# Side-chain swaps in an antibody Fv against a Nocardia MoaD/ThiS protein

The target was a MoaD/ThiS family protein from Nocardia, a relative of the small, ubiquitin-like sulfur carriers.

Target sequence: MHTVILPAALRVHADGIPKVQCPGSTLDDVISHLTRQYPGIGSRIISADNTIRRFVNIYVDDEDVRSLNGMSTPLQEGATIIILSAVAGG

Starting Fv: VH: QVQLQQSGAELVKPGASVKLSCTPSGFDLDYLFMQWVKQRPEQGLEWIGRILALRGSIKYDPKFQGKATITADTSSNTAYLQLSSLTSEDTAVYYCASARLGSPPDRAMAYWGQGTTVTVSS VL: DIEMTQSPSSLGVSVGEKVTMSCKSSQNFDQSGNPYNYLAWYQQKPGQSPKLLIYWASTRASGVPDRFTGTGSGTDFTLTISSVKAEDLAVYYCQQGLSYPWTFGAGTKLELK

The predicted pose of the binder on its target:
């Protein structure tokens, strides 16, 4: 189980919740689970080609996933995933 | 862009402790990698550690574990560096320095405070 | 810890000269698996805080004049000032961001002849 920290802009699509618990062995698994649980979130995070949108940053345990394996980034048990939107404040 | 305001100079005795502060101006501390750097007179720069307050995660250079304690107080938007058991080797300027979460430069320090001079004298 | 070796330790220059300074890493940046060469350069003028000049080995930070150029890869990195100005007299430090703890070189001091 992993903790996903949502930016304010996405919380409206998650019943106002700032944090969501998601299972998965990769970032892709976690985003898929998050999207199934909150249908409005997925299209705001990833593009149709399954890449992270250019104004979105995702951190896994303090590392930007673009410096790791992107959507294929493996997750250790109890990882913290931070989703940021550059439009929301740079 | 982000301005970091540090606390004033400290004159302290050996064996004492001191707590230095760093407050970002107009920016949320939660979204900074807030880092601390030591510079002794006529010497180079030493990275002490950093905190990401949003997640509460802290990294230290092992050389400073036991000497330095890095904390953050979200309610005052202020990060702290506490130095314990002070000796003459702790006499230095201490900088806070940061990078914004989610923005380049990453793994570097784009914003620097003015530095706080700590002088340890008997 | 990754050791960063800067040379020369000091360098005397005249205004208008081209200067080059070196930073060498004990770890090869190409073997790190990272998308960027996490090598930064800082300028520190007397009595002032360090200022970021270059990140990712070759990208100028905002507001940094284009006379400052970072190059290099692997273990060898270079900061070049194409035409030195009096305001460029400072100590220059490199810093690695490959692995914790972050480490700095000992600095190159740029002085007037």
């Amino acid at each position: 189980m992993h903790t996903v920290i949502l930016p304010a802009a996405l919380r409206v699509h998650a019943d106002g919740i700032p944090k969501v618990q998601c299972p998965g062995s990769t970032l892709d698994d976690v985003i898929s689970h998050l999207t199934r649980q909150y249908p409005g979130i997925g299209s705001r995070i990833i593009s149709a080609d399954n890449t992270i949108r250019r104004f979105v940053n995702i951190y896994v345990d303090d590392e930007d996933v673009r410096s790791l394996n992107g959507m294929s980034t493996p997750l250790q048990e109890g990882a913290t995933i931070i989703i940021l939107s550059a439009v929301a404040g740079g | 862009q982000v301005q970091l305001q540090q606390s004033g100079a400290e004159l302290v005795k050996p064996g004492a402790s001191v707590k230095l502060s760093c407050t970002p101006s107009g920016f949320d501390l939660d979204y900074l990698f807030m880092q601390w750097v030591k510079q002794r007179p006529e010497q180079g720069l030493e990275w002490i550690g950093r905190i990401l307050a949003l997640r509460g995660s802290i990294k230290y250079d092992p050389k400073f574990q036991g000497k330095a304690t890095i904390t953050a107080d979200t309610s005052s938007n202020t990060a702290y560096l506490q130095l314990s058991s002070l000796t003459s080797e702790d006499t230095a300027v201490y900088y806070c320095a940061s990078a914004r979460l989610g923005s380049p430069p990453d793994r570097a320090m784009a914003y620097w405070g003015q530095g706080t001079t700590v002088t340890v004298s008997s | 810890d990754i050791e960063m070796t800067q040379s020369p330790s000091s360098l005397g220059v005249s205004v208008g000269e081209k200067v080059t300074m070196s930073c060498k890493s004990s770890q090869n940046f190409d073997q790190s698996g990272n998308p960027y060469n996490y090598l930064a350069w800082y300028q520190q003028k007397p009595g002032q805080s360090p200022k970021l000049l270059i990140y990712w080995a070759s990208t100028r930070a905002s507001g940094v004049p284009d006379r400052f150029t970072g190059t290099g890869s692997g273990t060898d990195f270079t900061l070049t000032i194409s035409s030195v100005k009096a305001e460029d007299l400072a100590v220059y430090y490199c810093q690695q961001g490959l692995s914790y703890p972050w480490t700095f070189g000992a600095g190159t001091k740029l002085e007037l002849k």

The site combined a hydrophobic strand surface (Tyr59, Ile82, Leu84) with an acidic loop (Asp61, Asp62, Glu63, Asp64) and the helical Ser67. Heavy Tyr31, Phe33, Leu54 and Leu101 initially covered the strands, heavy Arg50, Arg55 and Arg107 paired with the loop, and the light chain reached Ser67.

Antibody residues are labelled heavy or light and numbered sequentially along each chain. Every structure and binding effect described here was computed rather than measured.

Variant 1. With heavy L52Y, heavy R100S and light Y38H, the modelled complex seemed far more loosely bound. In the parent, meaning the best design so far, heavy Leu52 had grazed target Asp62 and Ile82, light Tyr38 had hydrogen-bonded to target Ser67, and heavy Arg100 had made no lasting contact. The new tyrosine may have fitted poorly, but there was no reliable pose to inspect.

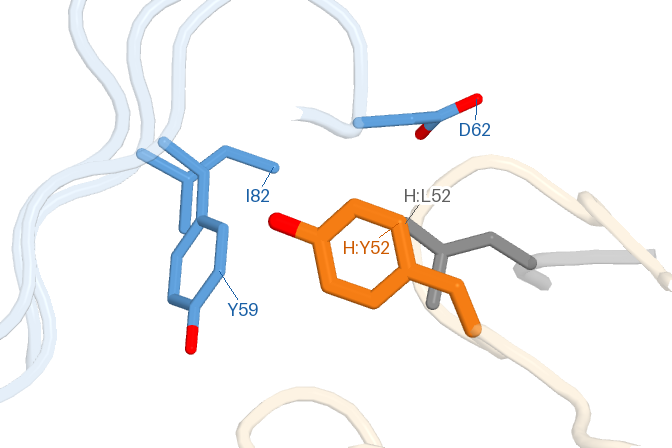
Heavy L52Y with target Tyr59, Asp62 and Ile82, showing the old side chain in gray, the new one in orange and target residues in blue. The close-ups each come from a single predicted structure, whose polar contacts are dashed; some don't hold up in repeat predictions, and the text doesn't count them.

Variant 2. The binder with heavy S57V and light P35F was predicted to fall far short of the parent. Heavy Ser57 had hydrogen-bonded to target Asp62, while light Pro35 had rested against target Arg66 and Ser67. Valine has no side-chain donor to offer a carboxylate, a plausible cost, although the variant could not be placed with confidence and the phenylalanine may have contributed.

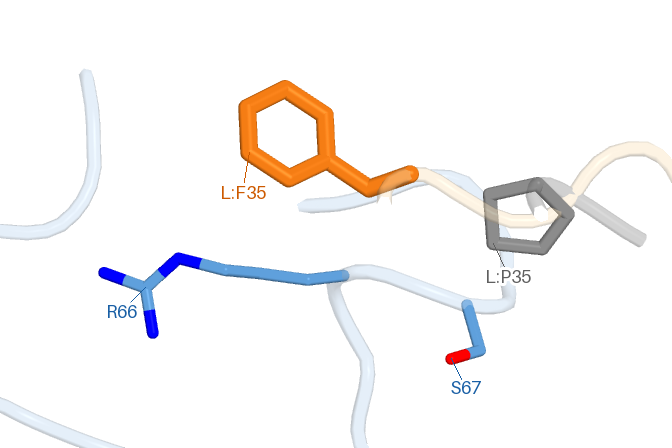
Light P35F with target Arg66 and Ser67.

Variant 3. Heavy S57D with heavy S103L strongly disfavored complex formation in the prediction. No convincing binding mode emerged. Heavy Ser103 had lacked a steady partner, so the likelier cause was heavy Asp57, which replaced a hydrogen-bond donor to target Asp62 with a like charge.

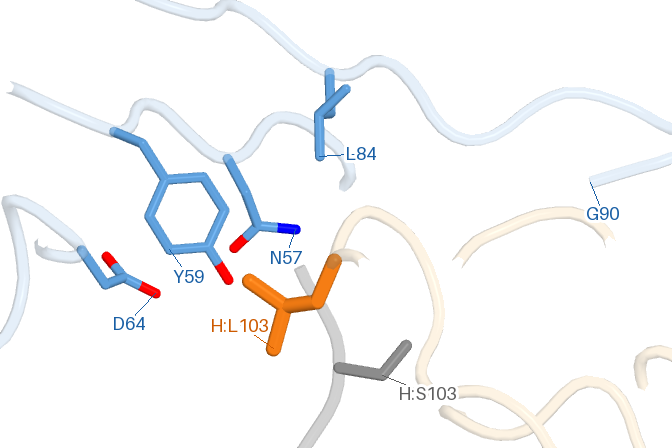
Heavy S103L with target Asn57, Tyr59, Asp64, Leu84 and Gly90.

Variant 4. With heavy L52Y and heavy G102W in place, the binder was expected to perform far worse than the parent. Heavy Gly102 had hydrogen-bonded through its backbone to target Tyr59, and heavy Leu52 had lain just within reach of target Asp62 and Ile82. Either aromatic replacement could have crowded the interface, but the new geometry remained uncertain.

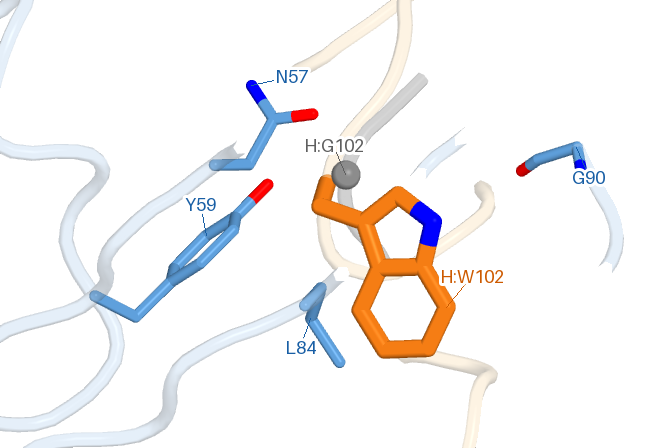
Heavy G102W, laid onto the parent's pose, with target Asn57, Tyr59, Leu84 and Gly90.

Variant 5. Against the parent, heavy M109F with light S99E came out about equivalent in predicted binding. Neither position engaged the target steadily before or after, which probably explained the indifference. The starting design remained the parent.

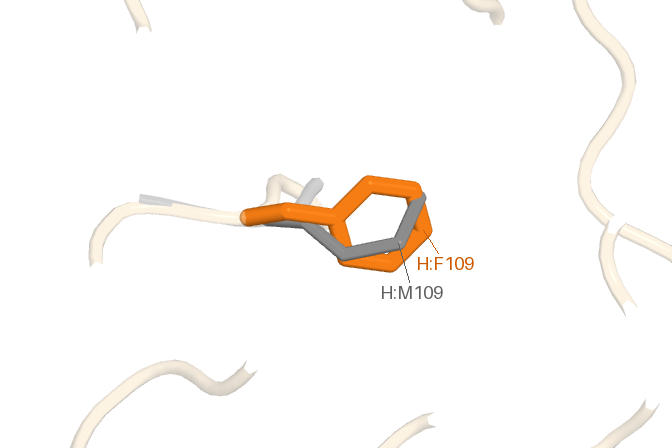
Heavy M109F, with no target residue near enough to draw.

Variant 6. With heavy Y31L and heavy R107N, the computed complex looked much less tightly bound. Heavy Tyr31 had lain against target Leu84, and heavy Arg107 had formed a salt bridge with target Glu63. The swaps removed an aromatic face and a positive charge, but without a dependable pose it was unclear which change mattered.

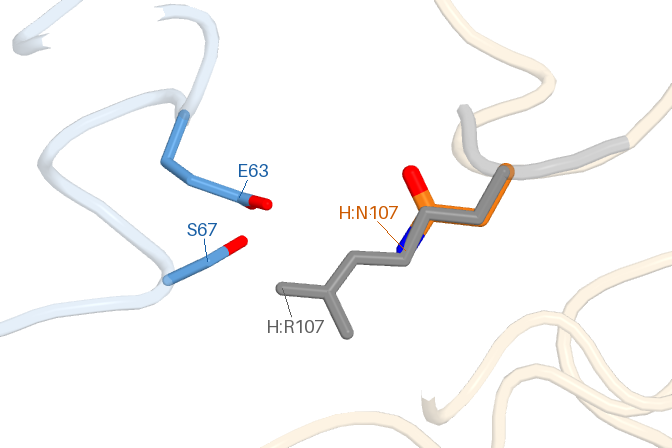
Heavy R107N, laid onto the parent's pose, with target Glu63 and Ser67.

Variant 7. The binder with heavy Y31F and heavy L101Y trailed the parent badly in predicted affinity. Its placement was unresolved. Heavy Leu101 had nestled among target Tyr59, Ile82 and Leu84, where a longer, rigid tyrosine may not have fitted. Heavy Y31F kept the ring that had met target Leu84 and looked the milder swap, though it was not tested alone.

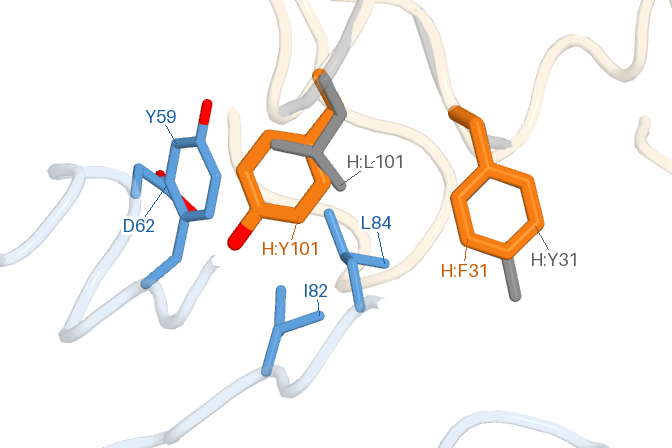
Heavy L101Y and Y31F, laid onto the parent's pose, with target Tyr59, Asp62, Ile82 and Leu84.

Variant 8. Heavy L54F with heavy R100S was predicted to work heavily against complex formation. Heavy Leu54 had leaned on target Ile82, and a phenyl ring may have been the wrong shape there. Heavy Arg100, despite lacking a steady target contact, could have supported its own loop. No trustworthy pose was available to separate these explanations.

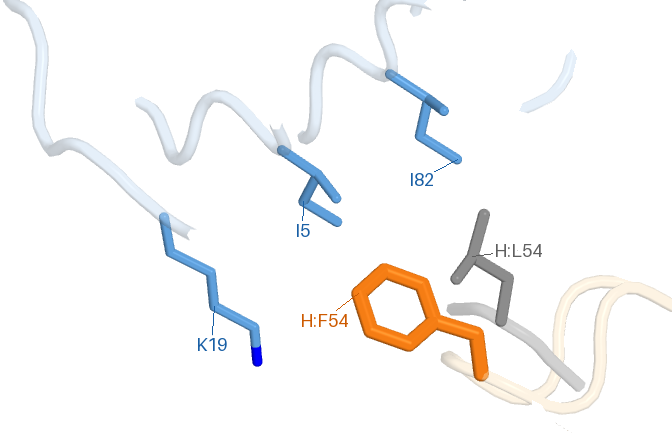
Heavy L54F with target Ile5, Lys19 and Ile82.

Variant 9. With heavy R55S, heavy R107H and light Y36R in place, the binder was predicted to outperform the parent. Heavy Arg55 had lain against target Asp61 and Thr80 and formed salt bridges with Asp61 and Asp62, whereas serine simply hydrogen-bonded to Asp62. Heavy His107 only brushed target Glu63, giving up that salt bridge, and light position 36 had no steady contact either way. Meanwhile, the heavy Gly102 backbone gained a hydrogen bond to target Asn57. Shorter side chains may have let the loops seat better. All three swaps were carried forward.

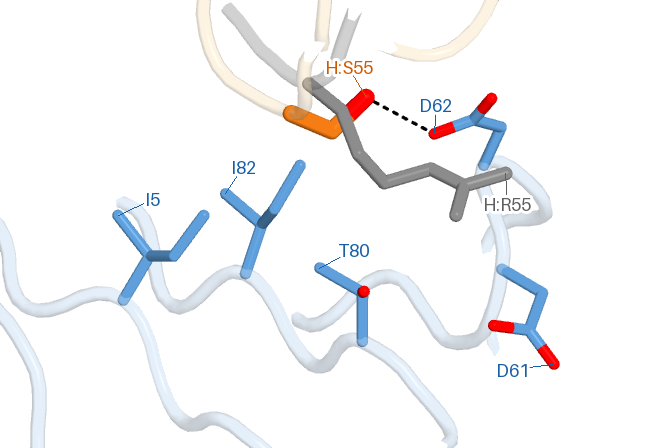
Heavy R55S with target Ile5, Asp61, Asp62, Thr80 and Ile82.

Variant 10. Relative to this new parent, heavy S57H with light P35L gave stronger predicted binding. Heavy His57 preserved the hydrogen bond to target Asp62 and added packing against Asp61 and Asp62, while heavy Arg50 also settled against Asp62. Light Leu35 touched target Ser67 much as proline had. Histidine, unlike valine or aspartate, offered a donor along with extra surface, which plausibly helped, although neither swap was isolated. Both were kept.

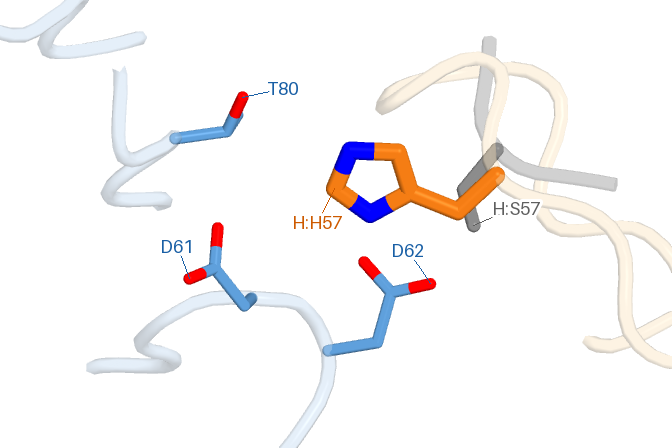
Heavy S57H with target Asp61, Asp62 and Thr80.

Variant 11. With heavy L52V and heavy L101R, the modelled complex appeared far looser. It no longer had a well-defined arrangement. In the parent, heavy Leu52 had packed against target Asp62, and heavy Leu101 against target Tyr59, Ile82 and Leu84. Valine may have fitted the first spot less well, and arginine would presumably have brought both excess length and a charge into the second.

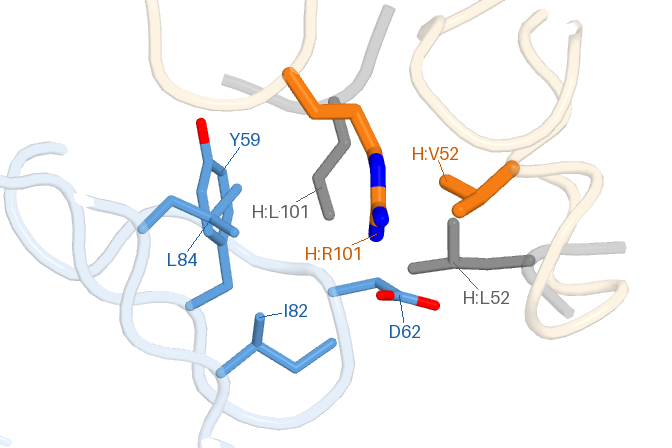
Heavy L101R and L52V with target Tyr59, Asp62, Ile82 and Leu84.

Variant 12. The binder with light D30L, N34F and A61Y roughly matched the parent in computed binding. None of these positions had held a target contact, and only light Phe34 acquired any, against target Glu63 and Leu68. Heavy His107 gained a hydrogen bond to target Glu63 and light Leu35 a backbone-to-backbone one with target Ser67, while heavy Leu54 lost touch with target Ile5. The added contacts brought no clear benefit, and the swaps were dropped.

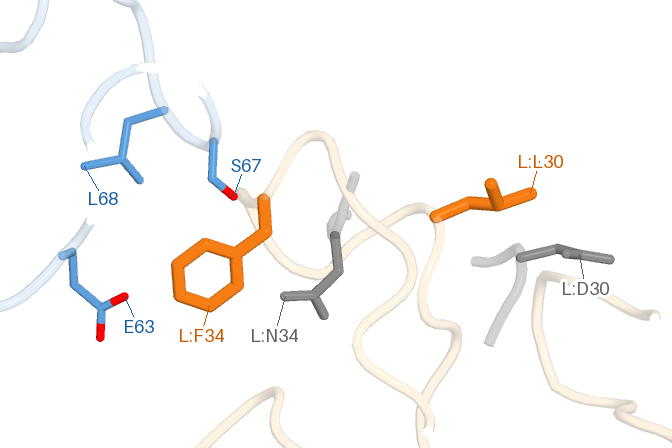
Light N34F and D30L with target Glu63, Ser67 and Leu68.

Variant 13. Heavy P105A with light Y38D was predicted to favor complex formation. Light Tyr38 had by then only skimmed target Ser67, heavy Pro105 had had no steady partner, and neither replacement engaged the target. Instead, heavy Asp106 gained a hydrogen bond to target Tyr59, despite approaching the like charge of target Asp64, and heavy His107 gained one to target Glu63. Removing the proline may have let CDR-H3 rearrange, though the light swap could also have contributed. This variant became the parent.

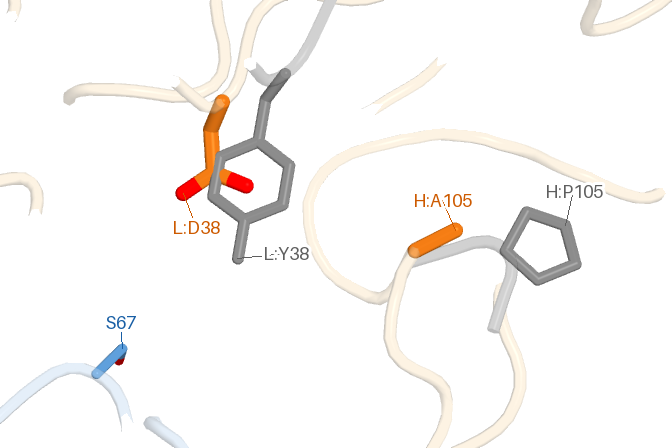
Light Y38D and heavy P105A with target Ser67.

Variant 14. With heavy G102M and light L35I in place, predicted binding fell far below the parent's. Heavy Met102 retained the backbone hydrogen bond to target Tyr59 and added packing against Asn57 and Leu84, while heavy His57 packed against and hydrogen-bonded to target Thr80. However, heavy Phe33 and Asp106 lost their hold on target Tyr59, and heavy Leu101 left target Ile82. Light position 35 had no steady contact before or after, so the methionine had probably displaced more valuable interactions than it made.

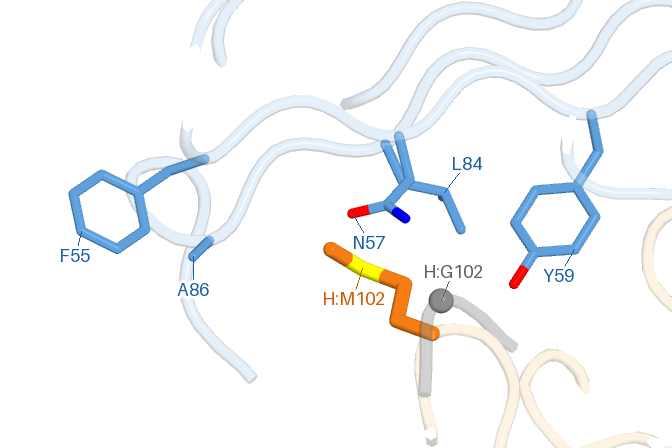
Heavy G102M with target Phe55, Asn57, Tyr59, Leu84 and Ala86.

Variant 15. Compared with the parent, heavy Y31E with heavy F33G was far weaker in predicted binding. Heavy Tyr31 had covered target Leu84, and heavy Phe33 had lain against target Tyr59 and Asp62. No credible pose remained, but stripping away both rings and adding a carboxylate near an acidic site probably accounted for the loss.

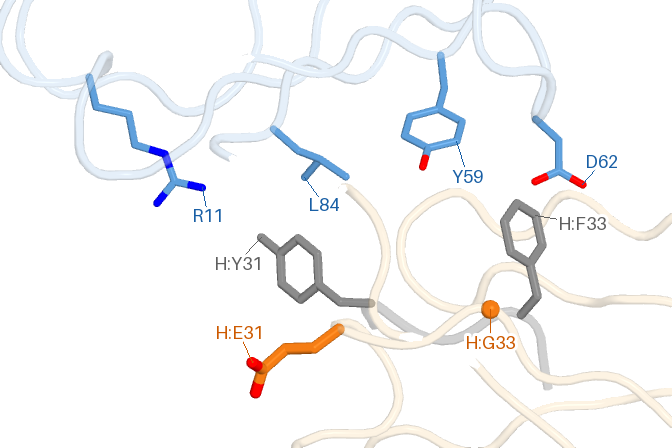
Heavy F33G and Y31E with target Arg11, Tyr59, Asp62 and Leu84.

The best design overall was variant 13, with a confidently modelled interface and far better predicted binding than the start. It carried heavy R55S, S57H, P105A and R107H, together with light P35L, Y36R and Y38D.

Final Fv: VH: QVQLQQSGAELVKPGASVKLSCTPSGFDLDYLFMQWVKQRPEQGLEWIGRILALSGHIKYDPKFQGKATITADTSSNTAYLQLSSLTSEDTAVYYCASARLGSPADHAMAYWGQGTTVTVSS VL: DIEMTQSPSSLGVSVGEKVTMSCKSSQNFDQSGNLRNDLAWYQQKPGQSPKLLIYWASTRASGVPDRFTGTGSGTDFTLTISSVKAEDLAVYYCQQGLSYPWTFGAGTKLELK

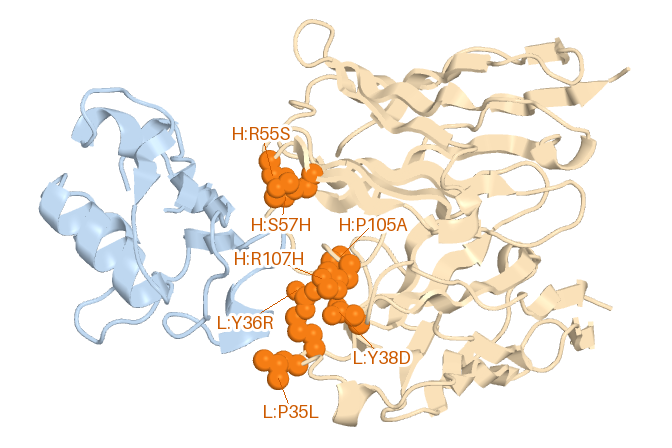
The whole final complex, with the target in pale blue, the binder in pale orange and side chains that differ from the start as orange spheres.

Over the target's Tyr59, Ile82 and Leu84, the predictions favored keeping aromatic heavy Tyr31 and Phe33, aliphatic heavy Leu54 and Leu101, and the bare backbone of heavy Gly102, with heavy Asp106 also hydrogen-bonding to Tyr59. Around target Asp62, they favored a salt bridge from heavy Arg50, packing from heavy Leu52, and hydrogen bonds from heavy Ser55 and His57. Heavy His107 served target Glu63, and light Arg36 ended up against target Ser67.

The acidic loop thus seemed to need well-placed donors more than a full set of opposing charges. Because every swap was tested in company, individual preferences remained inferences, but the predictions argued against enlarging heavy 54, 101 or 102, resizing heavy 52, removing the rings at heavy 31 and 33, or leaving heavy 57 without a hydrogen-bond donor.